The target is a cupin domain-containing protein from Natronoarchaeum, possibly a single domain of it: MSDPDPTIRRAEEIEYETVDAAEGLSKGVLIGEDEAAPNFAVRRFELDAGAEVPKHTNAVEHEQYVLSGEYVVGIGDEEHEVSAGDSLLIPAGTVHWYRNEGEEAGAFICAVPNGDDEIELAE

The starting binder is a nanobody (VHH), numbered sequentially like the target: QVQLQESGGGLVQAGGSLRLSCAASGTTVSINDMGWYRQAPGKEREFVATIYINGDTDYADSVKGRFTISRDNAKNTVYLQMNSLKPEDTAVYYCAVLPEPFGDSESYKTYWGQGTQVTVSS

Predicted starting complex, target first:
């Protein structure tokens, strides 16, 4: 087993997919499993104007950086306004949601450690 | 394959109680947001309760104070304790694995059980 090769992915190579669970959200994996990234993945999300990411939790932490847009973010029992240049830490198991309050689609970077952020077999 | 099997439904008098169970396989209840929904005849399926990974819970206004969602991680099972039942609570109750919007594409959808009938007579 060798270390991953140095890799550049061009912006036009990134395939975005819609996220059915959150109308108006799309996801592009910038560097992740397909590049054999050893420790974490970097994703870029776009959220349409007025769209929401519904209330949920994640099994792993998420570090996020706002590229564009103006959002209200619910984290636990508090609401926060964030915009371009702001950074967020969402710890594992923390209830959160997002709403893009802007007039245009916004985008944010999301780094997530490798690990189980999905449905698993119980055995 | 995710499978959810509800049980504990039945006929009960108004004011009575029932406890629904949801046994999960192919997934682990402690690392997912889990929920209960219900569907009355001629109506849309509606939210009842959620239990989050951290143990926090949310309830529909119509059931707050009467229903309690909980889980037993050792049994990989989610429960809905329903107290002070009313005829309006009559519905098929569904257990669900809730989606994770920032996860993989397989986690973008809700996984449903087959449902268990609850009938509350006046």
């Amino acid at each position: 087993m060798s270390d991953p090769d140095p890799t550049i992915r061009r912006a036009e190579e990134i395939e975005y997919e819609t996220v059915d669970a959150a109308e108006g959200l799309s996801k592009g994996v910038l560097i992740g499993e397909d590049e054999a990234a050893p420790n974490f993945a970097v994703r870029r999300f776009e959220l349409d104007a007025g769209a929401e990411v519904p209330k949920h939790t994640n099994a792993v932490e998420h570090e996020q950086y706002v590229l564009s847009g103006e959002y209200v973010v619910g984290i636990g029992d508090e609401e926060h306004e964030v915009s371009a240049g702001d950074s967020l830490l969402i710890p594992a198991g923390t209830v959160h949601w997002y709403r893009n309050e802007g007039e245009e689609a916004g985008a944010f970077i999301c780094a997530v450690p490798n690990g189980d952020d999905e449905i698993e077999l119980a055995e | 394959q995710v499978q959810l099997q509800e049980s504990g439904g039945g006929l009960v008098q108004a004011g009575g109680s029932l406890r629904l169970s949801c046994a999960a396989s192919g997934t682990t209840v402690s690392i997912n947001d889990m929920g209960w929904y219900r569907q009355a005849p001629g109506k849309e399926r509606e939210f009842v309760a959620t239990i989050y990974i951290n143990g926090d819970t949310d309830y529909a206004d119509s059931v707050k104070g009467r229903f309690t969602i909980s889980r037993d991680n050792a049994k990989n099972t989610v429960y809905l304790q329903m107290n002070s039942l009313k005829p309006e609570d009559t519905a098929v109750y569904y257990c669900a694995v809730l989606p994770e919007p920032f996860g993989d594409s397989e986690s973008y959808k809700t996984y449903w059980g087959q449902g268990t009938q609850v009938t509350v007579s006046s």

All structures and outcomes below are computed, not measured, and are judged at the binding interface.

## Round 1: P101V and Y108F

Following P101V and Y108F, the binder is predicted to bind less tightly than the starting design. In CDR3, V101 keeps proline's contacts with target V53 and H56. F108 still meets target V19 and reaches K27, but loses tyrosine's hydrogen bonds to E17 and the A21 backbone. Binder F102 also leaves target L25. Either edit could be responsible, and neither is kept.

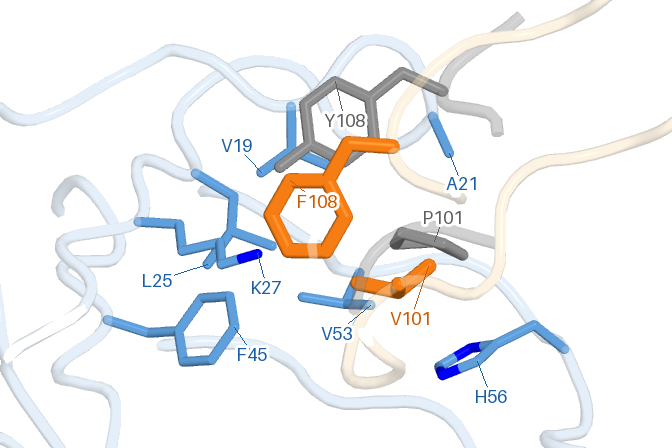
P101V and Y108F near target V19, K27, V53 and H56, with old side chains gray, new ones orange and target residues blue. Here and below, any dashes link polar atoms that lie close in one sampled model; the text follows the consensus of the predictions, so the two can differ.

## Round 2: F102M and Y108D

With F102M and Y108D, computed binding comes out stronger than for the starting design. M102 gives up phenylalanine's contacts with target L25, H56 and H62 but stays against F45, V53, Y98 and F108, a largely aromatic pocket that may suit a flexible, nonpolar chain. D108 trades target E17 for hydrogen bonds to the D20 and A21 backbone, despite D20's like charge. Both edits carry forward, their separate contributions unknown.

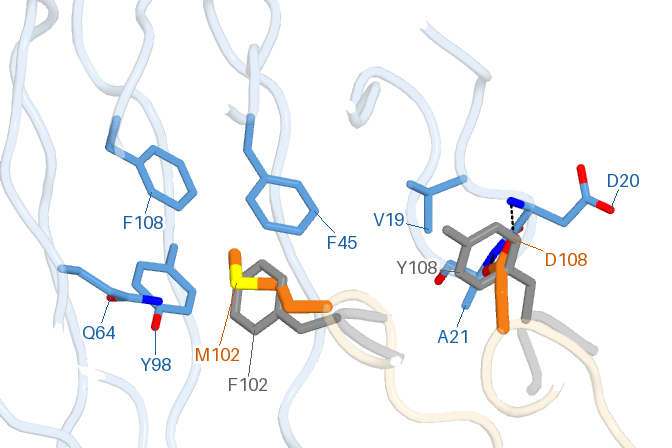
F102M and Y108D with target V19, D20, A21, F45, Y98 and F108.

## Round 3: G26K and D108E

Next to the best design so far, the G26K/D108E variant is predicted to bind about equally well. K26, in CDR1, only grazes the target, as glycine did. The longer E108 exchanges aspartate's backbone hydrogen bonds for a salt bridge with target K27, plausibly an even trade. Neither edit is adopted.

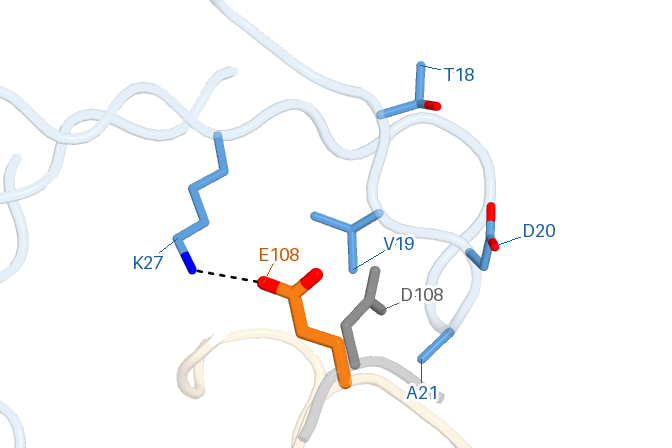
D108E beside target V19, D20, A21 and K27.

## Round 4: D56V and M102E

The modelled interaction of the D56V/M102E variant loses strength against the best design so far. Binder position 56, in CDR2, only brushes target V95 in either form. E102 forms hydrogen bonds with target H56, N58 and H96 but abandons methionine's contacts with V53, Y98 and F108. These bonds probably fail to repay the lost nonpolar contact and the cost of burying a charge. Both edits are dropped.

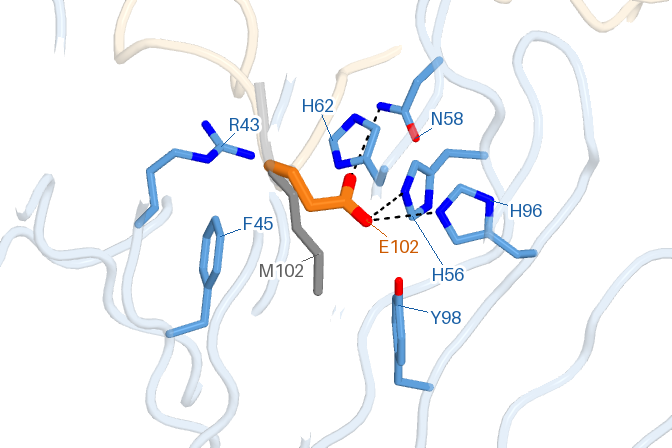
M102E among target F45, H56, N58, H96 and Y98.

## Round 5: G103Y and D108P

The edits G103Y and D108P sharply lower predicted affinity. Y103 loses glycine's backbone hydrogen bond to target K27, perhaps because the loop cannot hold its shape around a bulky ring. P108 cannot replace aspartate's hydrogen bonds and makes only faint contact with target V19 and A21. Both positions lose their hold, and the pair is discarded.

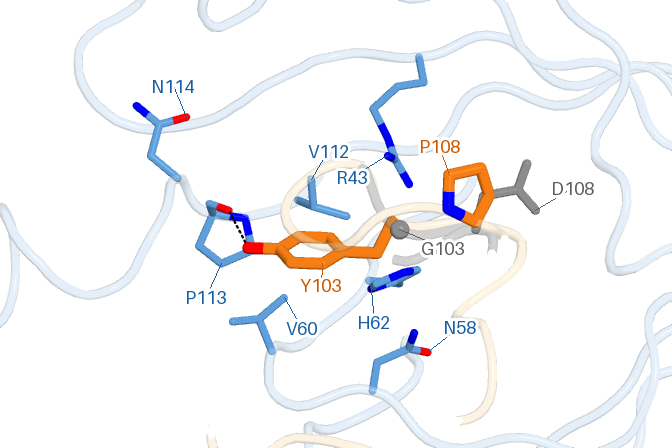
G103Y and D108P, with target R43, N58, H62 and P113.

## Round 6: G26H and Y52L

One would expect the G26H/Y52L variant to bind far more weakly than the best design so far. No reliable placement on the target emerges, so the new contacts are unknown. G26 was peripheral, whereas Y52 in CDR2 lay against target K55, H56, T57 and V95, making the lost ring the likelier cause. Neither edit is kept.

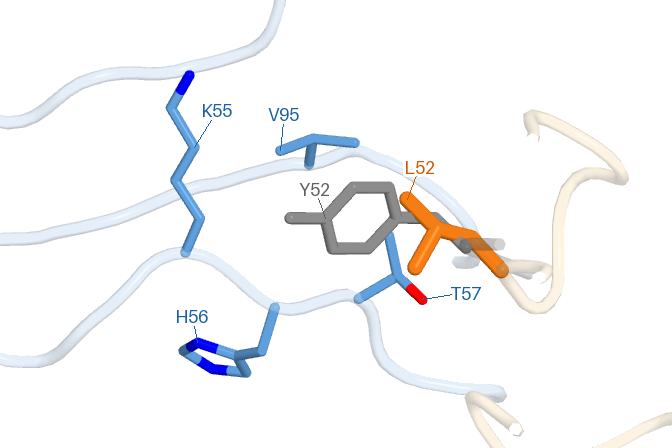
Y52L with target K55, H56, T57 and V95.

## Round 7: Y52F and P101I

Following Y52F and P101I, the binder is expected to bind much less tightly. F52 retains all of tyrosine's neighbours. I101 loses proline's contact with target V53, while its backbone gains hydrogen bonds to H56 and N58. These changes hardly explain so large a drop, although losing proline's rigidity may matter. The design stays as it was.

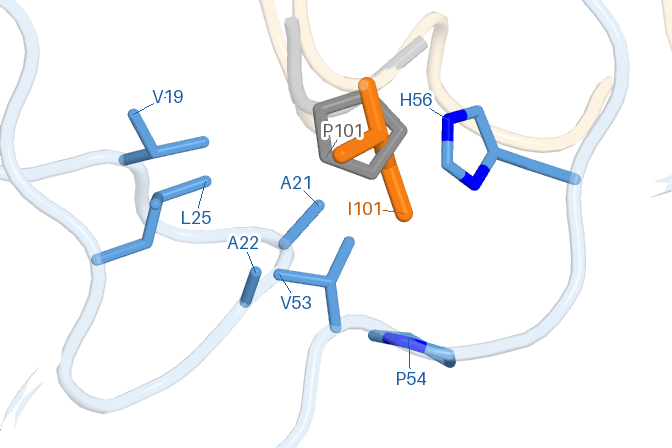
P101I near target A21, V53, P54 and H56.

## Round 8: Y52F and P101F

With Y52F and P101F, predicted binding comes out weaker than for the best design so far. F52 again preserves its contacts, and F101 keeps proline's while adding target A22. Since Y52F is shared with round 7, phenylalanine appears better tolerated than isoleucine at 101, perhaps because it still reaches target V53. The contacts do not explain the remaining deficit, and both edits are set aside.

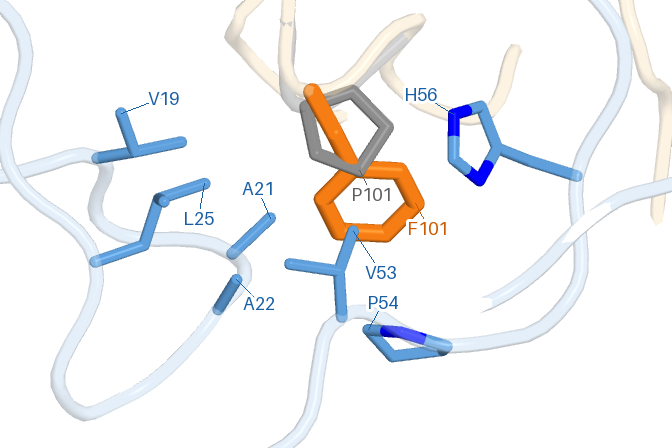
P101F near target A21, A22, V53 and H56.

## Round 9: P101L and D104E

Next to the best design so far, the P101L/D104E variant is predicted to bind worse. Like isoleucine, L101 loses target V53 and makes backbone hydrogen bonds to H56 and N58. E104 bonds to the backbone of target G115, where aspartate only skimmed K27. The extra bonds may not compensate for a less rigid loop, and neither edit survives.

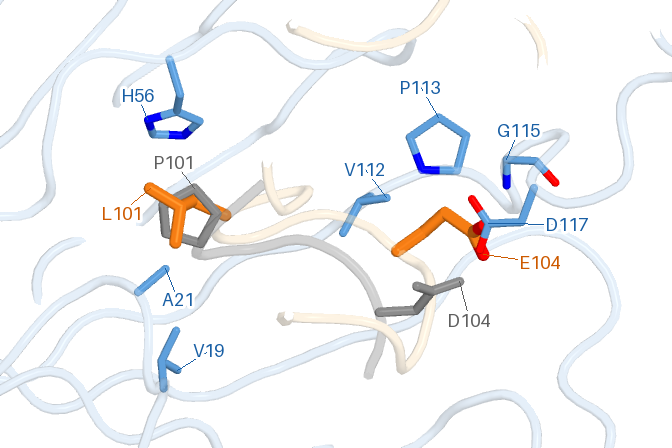
P101L and D104E with target A21, H56, G115 and D117.

## Round 10: D33T and D104E

The modelled interaction of the D33T/D104E variant loses much of its strength, and its placement is uncertain. D33, in CDR1, formed hydrogen bonds with both the side chain and the backbone of target T57, which a short, uncharged threonine may be unable to reproduce. D104E was compatible with a defined complex in round 9, so suspicion falls mainly on D33T. Both are dropped.

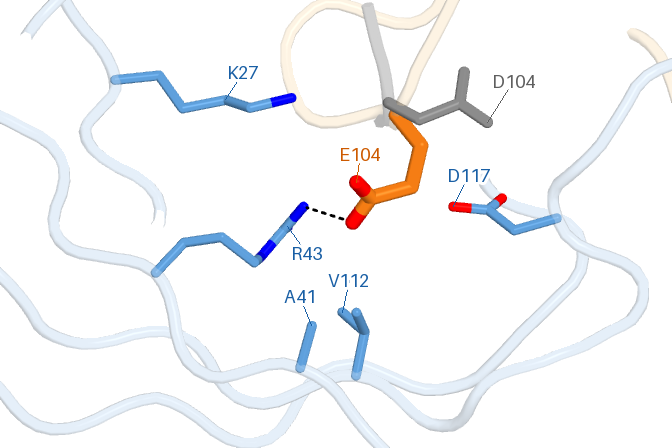
D104E near target K27, R43 and D117.

## Round 11: I31R and S107R

The edits I31R and S107R raise predicted affinity. In CDR1, I31 scarcely reached the target, whereas R31 forms a salt bridge with target D116. In CDR3, S107 had no stable contact, whereas R107 rests against target D117 and I119 and bonds to the D117 backbone. Long, positive side chains plausibly suit this acidic loop. The pair carries forward together.

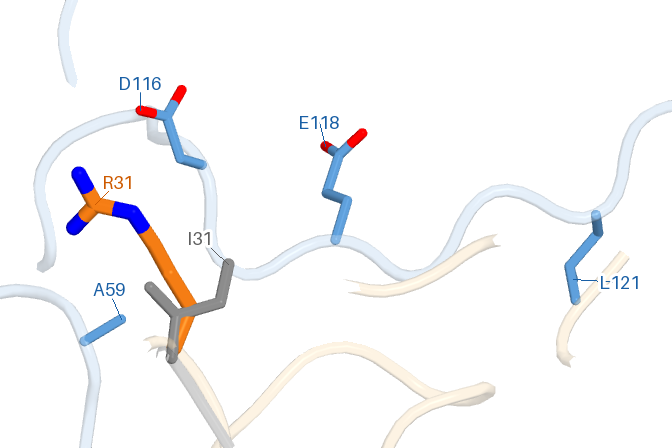
I31R with target A59, D116 and E118.

## Round 12: P101L and S105I

One would expect the P101L/S105I variant to bind far more weakly than the best design so far. L101 again loses target V53, while I105 makes only glancing contact, as serine did. The binder shifts on the target, and its I53 leaves target G93, suggesting that changes in CDR3 can unseat CDR2. Neither edit is kept.

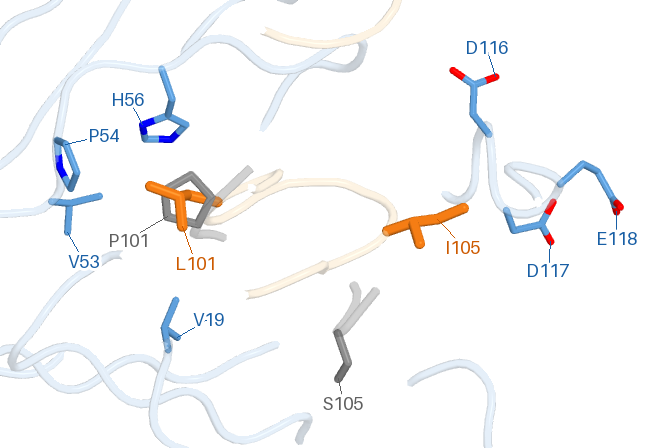
P101L and S105I with target V53, P54, H56 and D117.

## Round 13: N54Y and Y111R

Following N54Y and Y111R, the binder is predicted to bind much less tightly. Y54 settles against target A92 and G93, where asparagine made little contact, but R111 loses tyrosine's contact with target I119. Binder Y52 also leaves target H56, and binder I53 and D108 lose hydrogen bonds to target T57 and D20, respectively. This wider disturbance probably outweighs the new contact, and both edits are discarded.

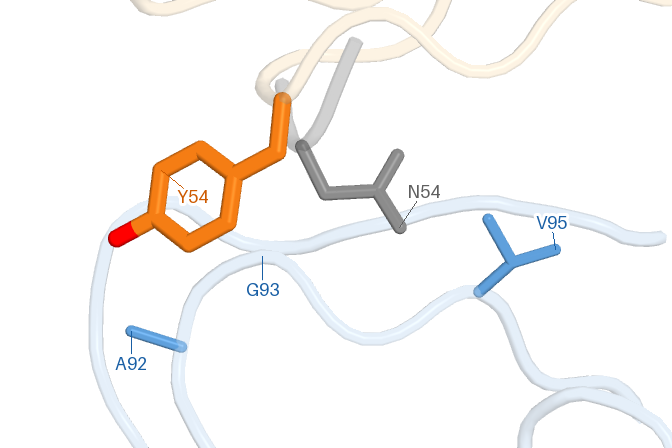
N54Y beside target A92, G93 and V95.

## Round 14: I53R and D108N

With I53R and D108N, computed binding comes out stronger than for the best design so far. R53, in CDR2, keeps isoleucine's contacts with target T57, N58, A59 and G93, and now bonds to both the side chain and the backbone of T57. N108 gives up aspartate's hydrogen bonds but removes a negative charge beside target D20. Binder E100 also gains a bond to the target A59 backbone. Either edit may help, and both carry forward.

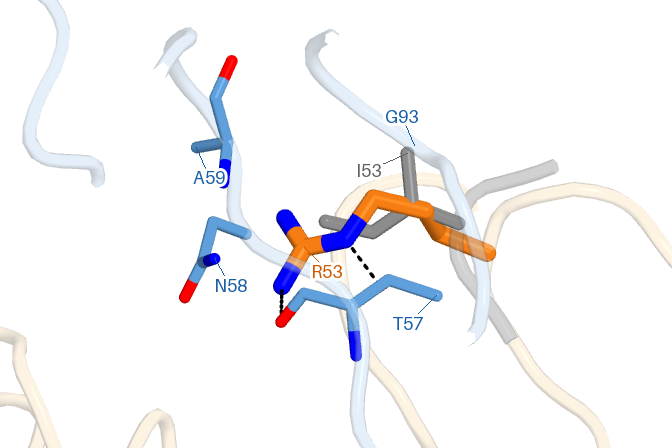
I53R with target T57, N58, A59 and G93.

## Round 15: T28N and R53V

Next to the best design so far, the T28N/R53V variant is predicted to bind worse. N28, in CDR1, adds only a faint contact with target E120. V53 of the binder still meets target T57 but loses the hydrogen bonds and the reach to N58, A59 and G93. This supports a role for arginine's length and polar tip. Neither edit is adopted.

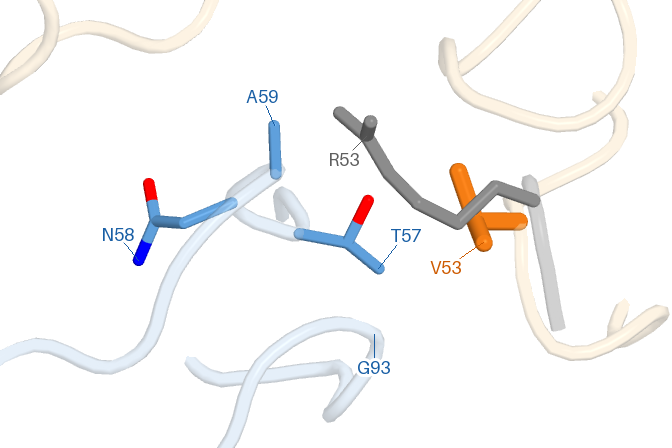
R53V with target T57, N58, A59 and G93.

## Round 16: Y52V and N108E

The modelled interaction of the Y52V/N108E variant is far weaker than that of the best design so far. V52 retains only target T57, losing K55, H56 and V95. E108 forms a salt bridge with target K27, where asparagine had little hold. Glutamate appeared tolerated there in round 3, so the missing aromatic ring is the more probable cause. Both edits are dropped.

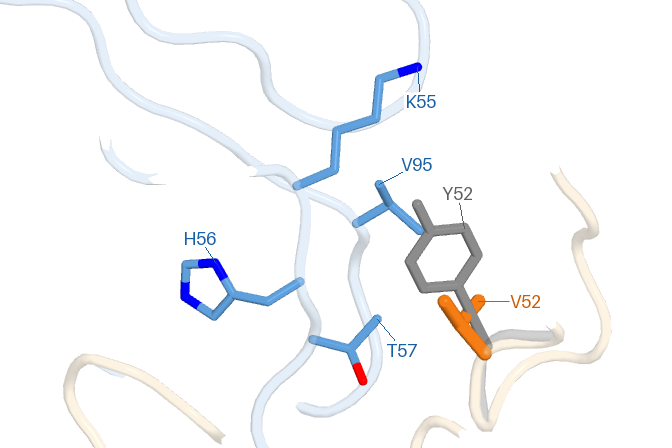
Y52V with target K55, H56, T57 and V95.

## The final design and the target's preferences

The best design overall comes from round 14. It carries I31R, I53R, F102M, S107R and Y108N, and is predicted to bind far better than the start, with a confidently modelled interface.

Its sequence is: QVQLQESGGGLVQAGGSLRLSCAASGTTVSRNDMGWYRQAPGKEREFVATIYRNGDTDYADSVKGRFTISRDNAKNTVYLQMNSLKPEDTAVYYCAVLPEPMGDSERNKTYWGQGTQVTVSS

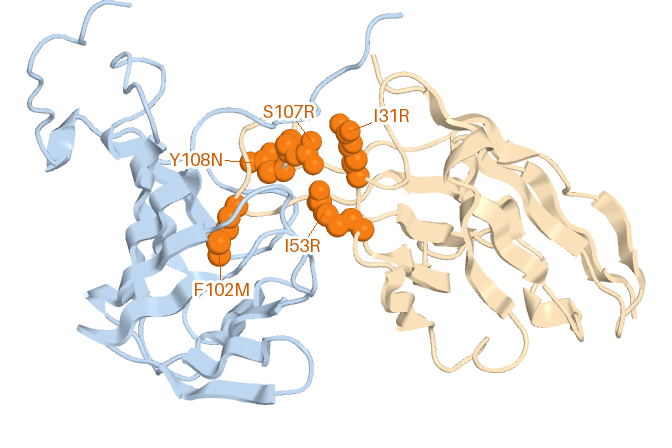
The final complex, with the target pale blue, the binder pale orange and side chains that differ from the start as orange spheres.

The predictions favor a close grip on the target's K55–A59 loop. Binder D33 and R53 supply hydrogen bonds to target T57, binder D58 pairs with target K55, and binder Y52 spreads an aromatic ring across K55, H56, T57 and V95. In CDR3, they favor proline at 101, glycine at 103 and a nonpolar side chain, best methionine among those tried, at 102, facing target F45, V53, Y98 and F108. Arginines at binder positions 31 and 107 appear to suit the acidic loop around target D116 and D117, although the R31 salt bridge is not among the final model's contacts. Position 108 is more permissive, accepting small or medium polar residues.

Although every edit was tested with a partner, the predictions argue against replacing binder D33, P101 or G103, shortening the side chains at 52 or 53, and placing a negative charge at 102. Extra hydrogen bonds or salt bridges do not appear to make up for disturbing these positions.